# Design review: a minibinder for a thioredoxin family protein

The target was a thioredoxin family protein from a Gemmatimonadota bacterium.

Target sequence: MIVPSALLVLTSALGPCVPFAPASMRPLDDDLRQAYESGQEFGDFLREADARRELWDRNYGAAEVPAEVAQRARALGGTWYVLAIAVAGCSDSVNTIPYVAKLTELAPNVEMRIIDAVRGREYMEARPTPDGRAATPTLILMNASFDEVGCWIERPTALQEWALGEGSEMSRRAFMEEKMSWYREDGGEHTVDEIVGILEGAARGERICGT

Starting binder sequence: MRDDITDDELEEIIEALAEEYKGYSDEVAAYLFREYIKENGIIGPDELAELDADSNADYEDNPLYRRFFRLLDEAR

Modelled complex:
């Protein structure tokens, strides 16, 4: 019988003088290359999506990457890998990942694979949002050697600043409506621009984990 | 619900999961919750199909999600 993770966490927290260490603090068993190779291509992820299917299809079908951003990505040369941790039911995943997929089609030197939150749990926990949450999407950006060169977490910067500011005082319904409206107006432009910007910085020797 | 799990035992399981998942975004926490319930056979196939159907954005229509989010909010 497999002991549930929640029960293991409860039993491991019996040391009153030691800070509680959630299961997410365990060392990772896999390197980033292995995690990437276990991932799905976007087409397979989309075909298997078990939530928000109409929105996934609509966002991908309508996805347009600004020509300047796609050209910048191609101009990077070499090969870059994106390990995306994503969940079909996540409202931030559905409004970001389809545009990254389109970017990879227009700039084939950037490749993406997707793992779910169960497989990606420890990677997300190591790269929290500014307010300390583990969230999807979490994108780990890697060079051709599968060395991490940056990351991009959950939301475009402007949206995240709103979400953690004014948005944090809104009802759940109003927050969701405003966030979805923002994404519809943005059309993935901030998402792909920020990701390409991090890769451009990496090509110059920078290492940025952006949200 | 499995024949060998009482409602009180189910509540304790959900409370432990809520404590474990309290550091995640709501939608990731719900996903991890569903995957745990599915993997451990906590509910029958009809109830699991309802849980899967209610995984779109509005969790208030499913009693298991409502219990989970109540306990998640309490853990936070």
């Amino acid at each position: 019988m497999i002991v549930p993770s929640a029960l293991l966490v409860l039993t491991s927290a019996l040391g009153p003088c030691v800070p509680f260490a959630p299961a997410s603090m365990r060392p990772l068993d896999d390197d980033l290359r292995q995690a990437y190779e276990s991932g799905q291509e976007f087409g397979d992820f989309l075909r298997e999506a078990d939530a928000r299917r109409e929105l996934w299809d609509r966002n991908y079908g309508a996805a347009e990457v600004p020509a300047e951003v796609a050209q910048r990505a191609r101009a990077l040369g070499g090969t870059w890998y994106v390990l995306a941790i994503a969940v079909a039911g996540c409202s931030d995943s559905v409004n970001t990942i389809p545009y990254v997929a389109k970017l990879t089609e227009l700039a084939p030197n950037v490749e993406m694979r997707i793992i779910d939150a169960v497989r990606g749990r420890e990677y997300m926990e190591a790269r929290p949002t500014p307010d300390g949450r583990a969230a999807t999407p979490t994108l780990i950006l890697m060079n051709a050697s599968f060395d991490e060169v940056g990351c991009w977490i959950e939301r475009p910067t402007a949206l995240q600043e709103w979400a953690l500011g004014e948005g944090s005082e809104m009802s759940r319904r109003a927050f969701m409506e405003e966030k979805m409206s923002w994404y519809r107006e943005d059309g993935g432009e901030h998402t792909v621009d920020e990701i390409v910007g991090i890769l451009e910085g990496a090509a110059r020797g920078e290492r940025i984990c952006g949200t | 619900m499995r024949d060998d799990i009482t409602d009180d035992e189910l509540e304790e399981i959900i409370e432990a999961l809520a404590e474990e998942y309290k550091g995640y975004s709501d939608e990731v926490a719900a996903y991890l919750f569903r995957e745990y319930i599915k993997e451990n056979g906590i509910i029958g196939p009809d109830e699991l199909a309802e849980l899967d159907a209610d995984s779109n954005a509005d969790y208030e229509d499913n009693p298991l999600y409502r219990r989970f989010f109540r306990l998640l909010d309490e853990a936070r």

All structures and effects of substitutions described here were computed predictions, and none was measured.

## The second helix and the N-terminal region

The first variant carried Tyr31→Val in the binder's second helix. The tyrosine had rested against the target's Val87, Asp116 and Ala117 and formed a hydrogen bond with Asp116. The variant's predicted affinity was lower than that of its parent, the starting design, which was kept.

Valine reached only the target's Val87. The binder also shifted, and its Glu35 came away from the target's Val118. A short, branched side chain probably could not span the surface covered by the ring, and it had no hydroxyl to offer the aspartate.

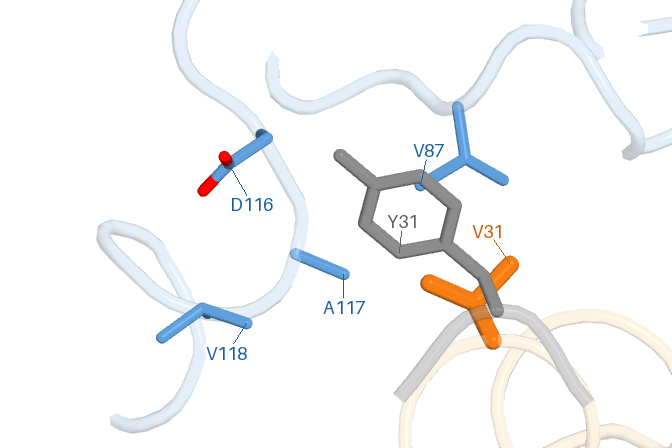
Tyr31→Val, with the old side chain in gray, the new one in orange and the target's Val87, Asp116, Ala117 and Val118 in blue. The close-ups each come from a single predicted structure, whose polar contacts are dashed; only those that persist from model to model count as bonds in the text.

Asp3→Pro + Glu20→Asp changed a loop residue with no persistent target contact and a first-helix glutamate that lay against the target's Arg121 in a salt bridge. Against the target, this form was predicted to perform on a par with the parent, and it was not carried forward.

Pro3 stayed out of the interface. The shorter Asp20 held the salt bridge but lost the packing, while the binder's Tyr21 settled against Arg121 and may have made up the difference.

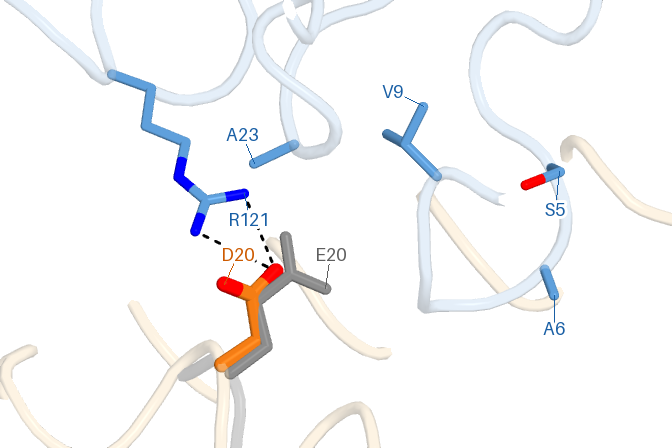
Glu20→Asp, shown with target residues including Ser5, Val9 and Arg121.

Ile5→Val altered another residue of the binder's N-terminal loop that had no regular contact with the target. The model treated it as a neutral substitution for binding, and the parent stood. Valine was equally detached, so removing a methyl group here presumably changed little that the target could sense.

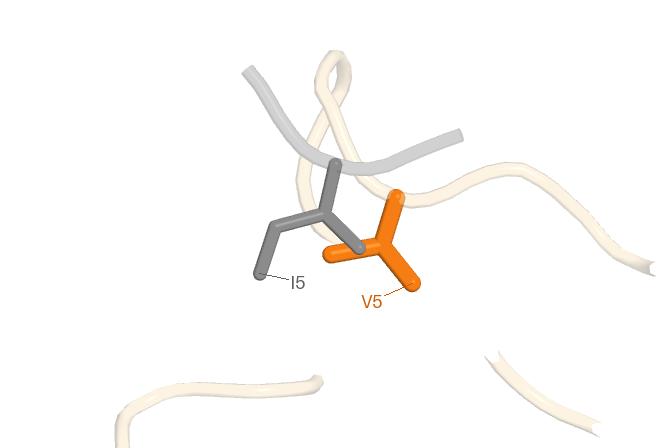
Ile5→Val, with no target residue near enough to be drawn.

Glu27→Phe replaced a second-helix residue with several roles. The glutamate formed a salt bridge with the target's Arg52, lay against Cys90 and Ser91, and hydrogen-bonded to the backbone and side chain of Ser91, although it sat near the like charge of Asp92. The binder carrying this substitution matched the parent in predicted binding, and Glu27 was retained.

The ring lay on the target's Val87, Gly89 and Cys90 in a shifted pose. The binder's Asp26 lost its salt bridge to the target's Arg172, and its Tyr31 and Leu32 lost packing against Asp116 and Ala117, respectively. New nonpolar contact and relief of charge repulsion may have balanced these losses and that of the glutamate's polar bonds.

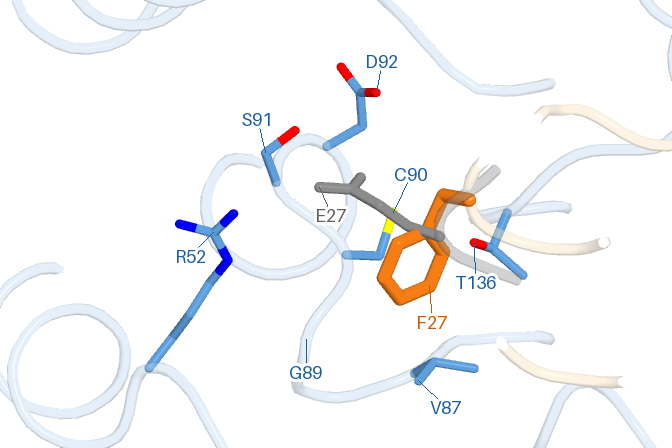
Glu27→Phe among target residues including Arg52, Val87, Gly89, Cys90 and Ser91.

## The loop at position 24 and the helical face

Tyr24→Phe + Glu35→Ile combined changes in the loop before the second helix and farther along that helix. Tyr24 had nestled against the target's Arg121, Met124, Glu125 and Ala134, with hydrogen bonds to Arg121 and Glu125, while Glu35 had leaned on the target's Val118. Computed affinity was higher than the parent's, and this variant became the new parent.

Phe24 kept the same packing partners without the hydrogen bonds, and Ile35 only grazed Val118. Elsewhere, the binder's Asp58 gained a salt bridge to the target's Arg173. The ring seemed to matter more than the hydroxyl at position 24, but neither substitution was tried alone, so the gain could not be assigned to either.

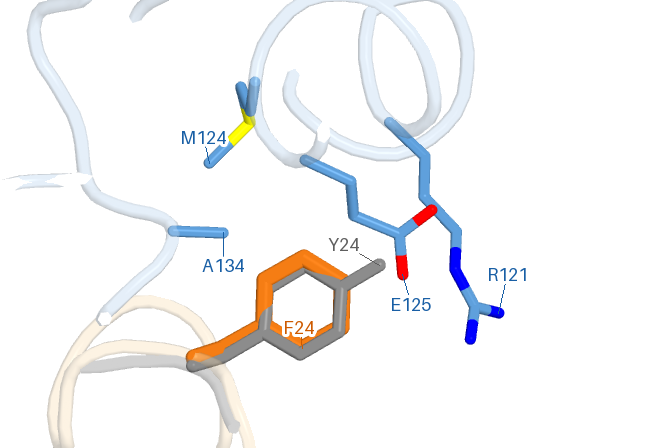
Tyr24→Phe beside the target's Arg121, Met124, Glu125 and Ala134.

In Tyr31→Asp + Asp73→Arg, the first substitution removed the ring that contacted the target's Val87, Asp116 and Ala117. The second reversed the charge of a fourth-helix residue paired, in this parent, with the target's Arg172. In the prediction, this form performed far worse against the target than the parent did, and it was dropped.

Asp31 touched the target's Val87 and Gly89 and hydrogen-bonded to the Gly89 backbone, while Arg73 found no lasting partner. As the binder moved, its Phe24 left the target's Glu125 and its Val28 left Met124. New contacts from binder Glu20 to target Arg121 and from binder Tyr59 to target Arg172 evidently did not compensate. Both the missing ring and a positive charge near Arg172 were plausible causes.

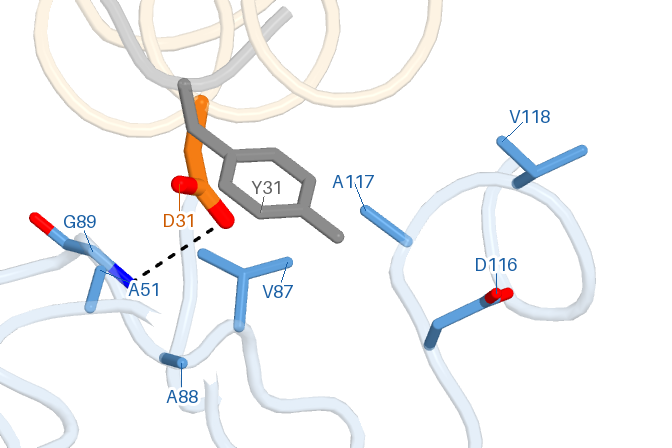
Tyr31→Asp from the paired variant, with target residues including Val87, Gly89, Asp116 and Ala117.

Tyr31→Asp was then made alone, again removing the tyrosine's packing and its hydrogen bond to the target's Asp116. It amounted to a large downgrade in predicted binding, and the parent was kept.

Asp31 again lay against the target's Val87 and Gly89 in a displaced pose. The binder's Phe24, Val28 and Leu32 lost their respective contacts with the target's Glu125, Met124 and Val118, although salt bridges appeared from binder Glu27 to target Lys179 and from binder Lys38 to target Asp50. This substitution was therefore enough for a severe loss. Like valine, aspartate was probably too short for the site, and it also brought a negative charge to a partly nonpolar patch beside the target's Asp116.

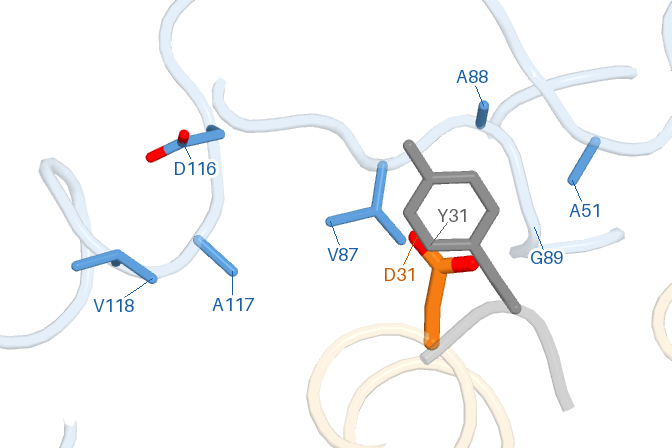
Tyr31→Asp alone, with target residues including Val87, Gly89, Asp116 and Val118.

## The binder's loops and neighboring helix positions

Asn56→Lys + Asp73→Pro changed the later part of the binder. Asn56, in a loop, had touched the target's Ala51 and Arg52 and hydrogen-bonded to the Arg52 backbone, and Asp73 had its salt bridge to the target's Arg172. The binder carrying both fell far short of the parent in modelled binding and was set aside.

Lys56 made no stable contact, and Pro73 hardly reached Arg172. The binder also lost Val28's packing against the target's Met124 and the salt bridges from its Arg34 and Asp58 to the target's Asp50 and Arg173. Lysine may have been repelled by Arg52, and proline may have distorted the fourth helix, but their effects could not be separated.

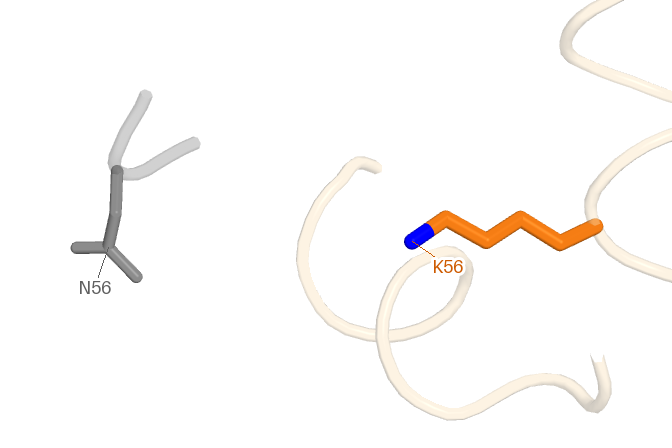
Asn56→Lys, with the old binder laid onto the new pose and no target residue close enough to be drawn.

Phe24→Lys put a flexible, charged chain where the ring had met the target's Arg121, Met124, Glu125 and Ala134. Expected affinity was lower than the parent's, so phenylalanine stayed.

Lys24 still touched Glu125 and Ala134 and formed a salt bridge with Glu125, but it lost Met124 and sat close to the positive Arg121. With both charges lining this site, a neutral ring such as tyrosine or phenylalanine appeared to fit better than a side chain that attracted one and repelled the other.

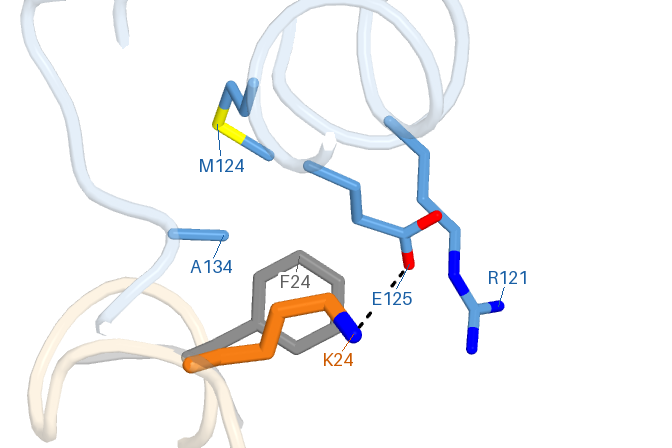
Phe24→Lys beside the target's Arg121, Met124, Glu125 and Ala134.

Ser25→Thr added a methyl group to the next loop residue, which shared a backbone hydrogen bond with the target's Ala134 and rested on Ala135. This form was predicted to perform worse against the target than the parent, and it was not adopted.

Thr25 preserved those contacts and added the target's Arg133, but the pose moved and binder Asp58 lost its salt bridge to target Arg173. The local contacts did not explain the decline, though a branched side chain may have been awkward so close to the target's backbone.

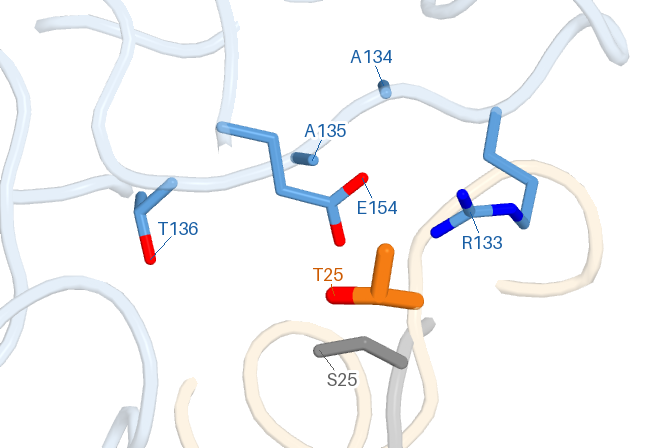
Ser25→Thr with the target's Arg133, Ala134, Ala135, Thr136 and Glu154.

Glu27→Gln + Leu32→Phe returned to the second helix, where Glu27 engaged the target's Arg52, Cys90 and Ser91, and Leu32 lay on the target's Ala117 and Val118. The pair was neutral for computed binding and left the parent in place.

Gln27 gave up the Arg52 salt bridge, kept the Cys90 and Ser91 contacts, and hydrogen-bonded to the target's Asp92. Phe32 kept leucine's partners and also reached the target's Arg121. Meanwhile, the binder's Glu20, Phe24 and Tyr31 lost packing against Arg121, Met124 and Asp116, respectively, so gains and losses may have cancelled.

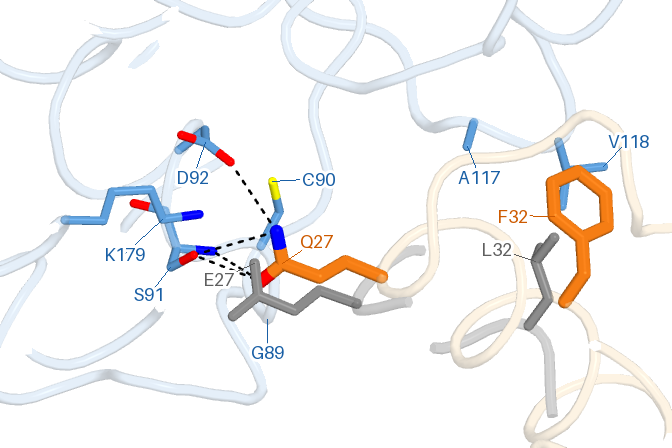
Glu27→Gln + Leu32→Phe, with target residues including Cys90, Ser91, Asp92, Ala117 and Val118.

## The loop at positions 56 to 58 and outlying residues

Asp58→Met replaced the binder loop residue that formed a salt bridge with the target's Arg173. The resulting binder equalled the parent in predicted binding and was not taken forward. Met58 lay against the target's Arg172 and Met176 instead, which suggested either that nonpolar contact could replace the ion pair or that neither contributed much.

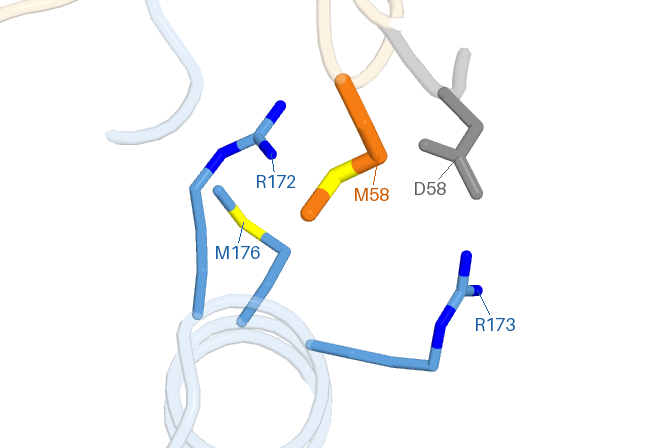
Asp58→Met near the target's Arg172, Arg173 and Met176.

Ala57→Gly removed the methyl group from the adjacent binder residue, which had no consistent target contact. The variant's modelled affinity exceeded the parent's, and it became the parent in turn.

Gly57 only brushed the target's Arg52, and the salt bridge from binder Asp58 to target Arg173 disappeared, so the contacts did not account for the gain. Glycine allows backbone angles that are difficult for alanine and may have let the loop settle more comfortably.

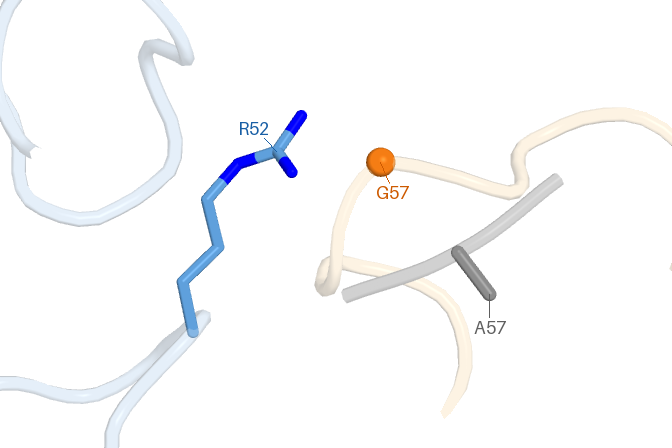
Ala57→Gly beside the target's Arg52.

Glu9→Gln neutralized a residue in the binder's first helix that did not regularly meet the target. This form performed about as well as the parent in the prediction and was not retained. Gln9 also stayed clear of the target, which probably explained the lack of effect despite a shift in pose.

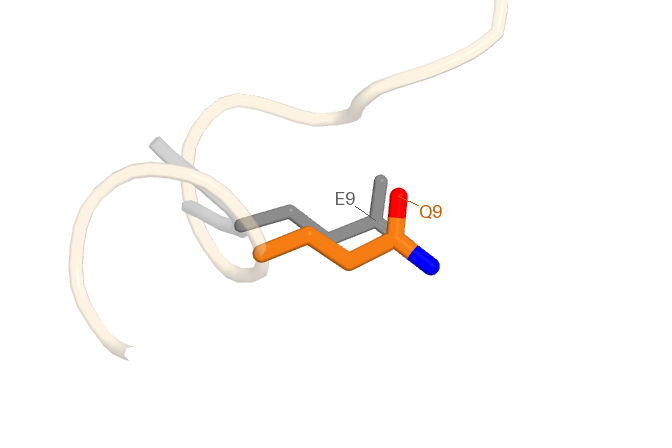
Glu9→Gln, with no target residue within drawing range.

Asn56→Ser + Leu71→Tyr changed the loop asparagine, which in this parent touched the target's Ala51 and hydrogen-bonded to the Arg52 backbone, along with a fourth-helix leucine outside the interface. Together they counted as a neutral change for predicted binding, and the parent remained.

The pose shifted, Ser56 rested against Arg52 without the hydrogen bond, and Tyr71 made no lasting contact. That hydrogen bond thus seemed dispensable, at least with a small, uncharged replacement and the accompanying substitution.

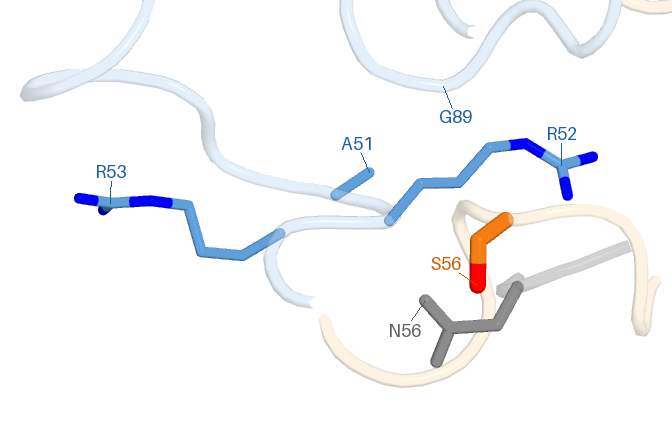
Asn56→Ser with the target's Ala51, Arg52, Arg53 and Gly89.

## The interface as a whole

The best design carried Tyr24→Phe + Glu35→Ile + Ala57→Gly. It was predicted to bind better than the starting design, and its interface was modelled with confidence.

Final binder sequence: MRDDITDDELEEIIEALAEEYKGFSDEVAAYLFRIYIKENGIIGPDELAELDADSNGDYEDNPLYRRFFRLLDEAR

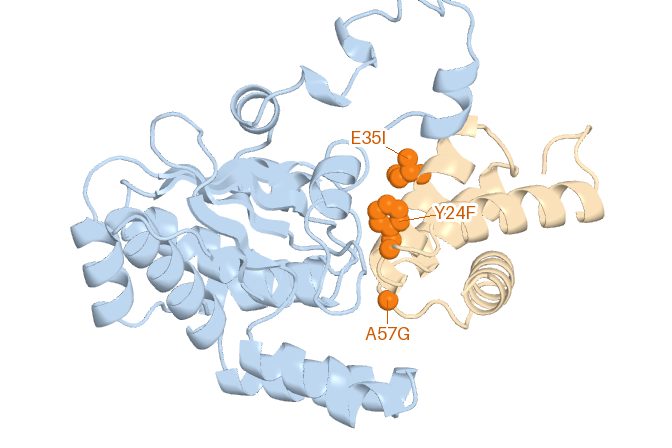
The whole final complex, with the target in pale blue, the binder in pale orange and the side chains that differ from the start as orange spheres.

The predictions favored an interface built on the binder's second helix and the loop before it. Position 31 did best with tyrosine, covering the target's Val87 and Ala117 and hydrogen-bonding to Asp116. Position 24 suited an aromatic ring against the target's Arg121, Met124, Glu125 and Ala134. On either side, the binder's Gly23 and Ser25 paired with the backbone of Ala134, and serine was preferred to threonine at 25. The binder's Val28 and Leu32 supplied nonpolar packing, while its Glu20, Asp26, Arg34 and Asp73 met opposite charges on the target, though their individual worth was not isolated.

There was more latitude at binder positions 27 and 58, which accepted polar or nonpolar side chains, and changes at 3, 5, 9 and 71 brought no evident benefit. Glycine was favored at 57. The predictions argued against short side chains at 31, especially aspartate, and against lysine at 24, threonine at 25, and the combination of lysine at 56 with proline at 73. New salt bridges did not make up for losing the aromatic ring at either 24 or 31.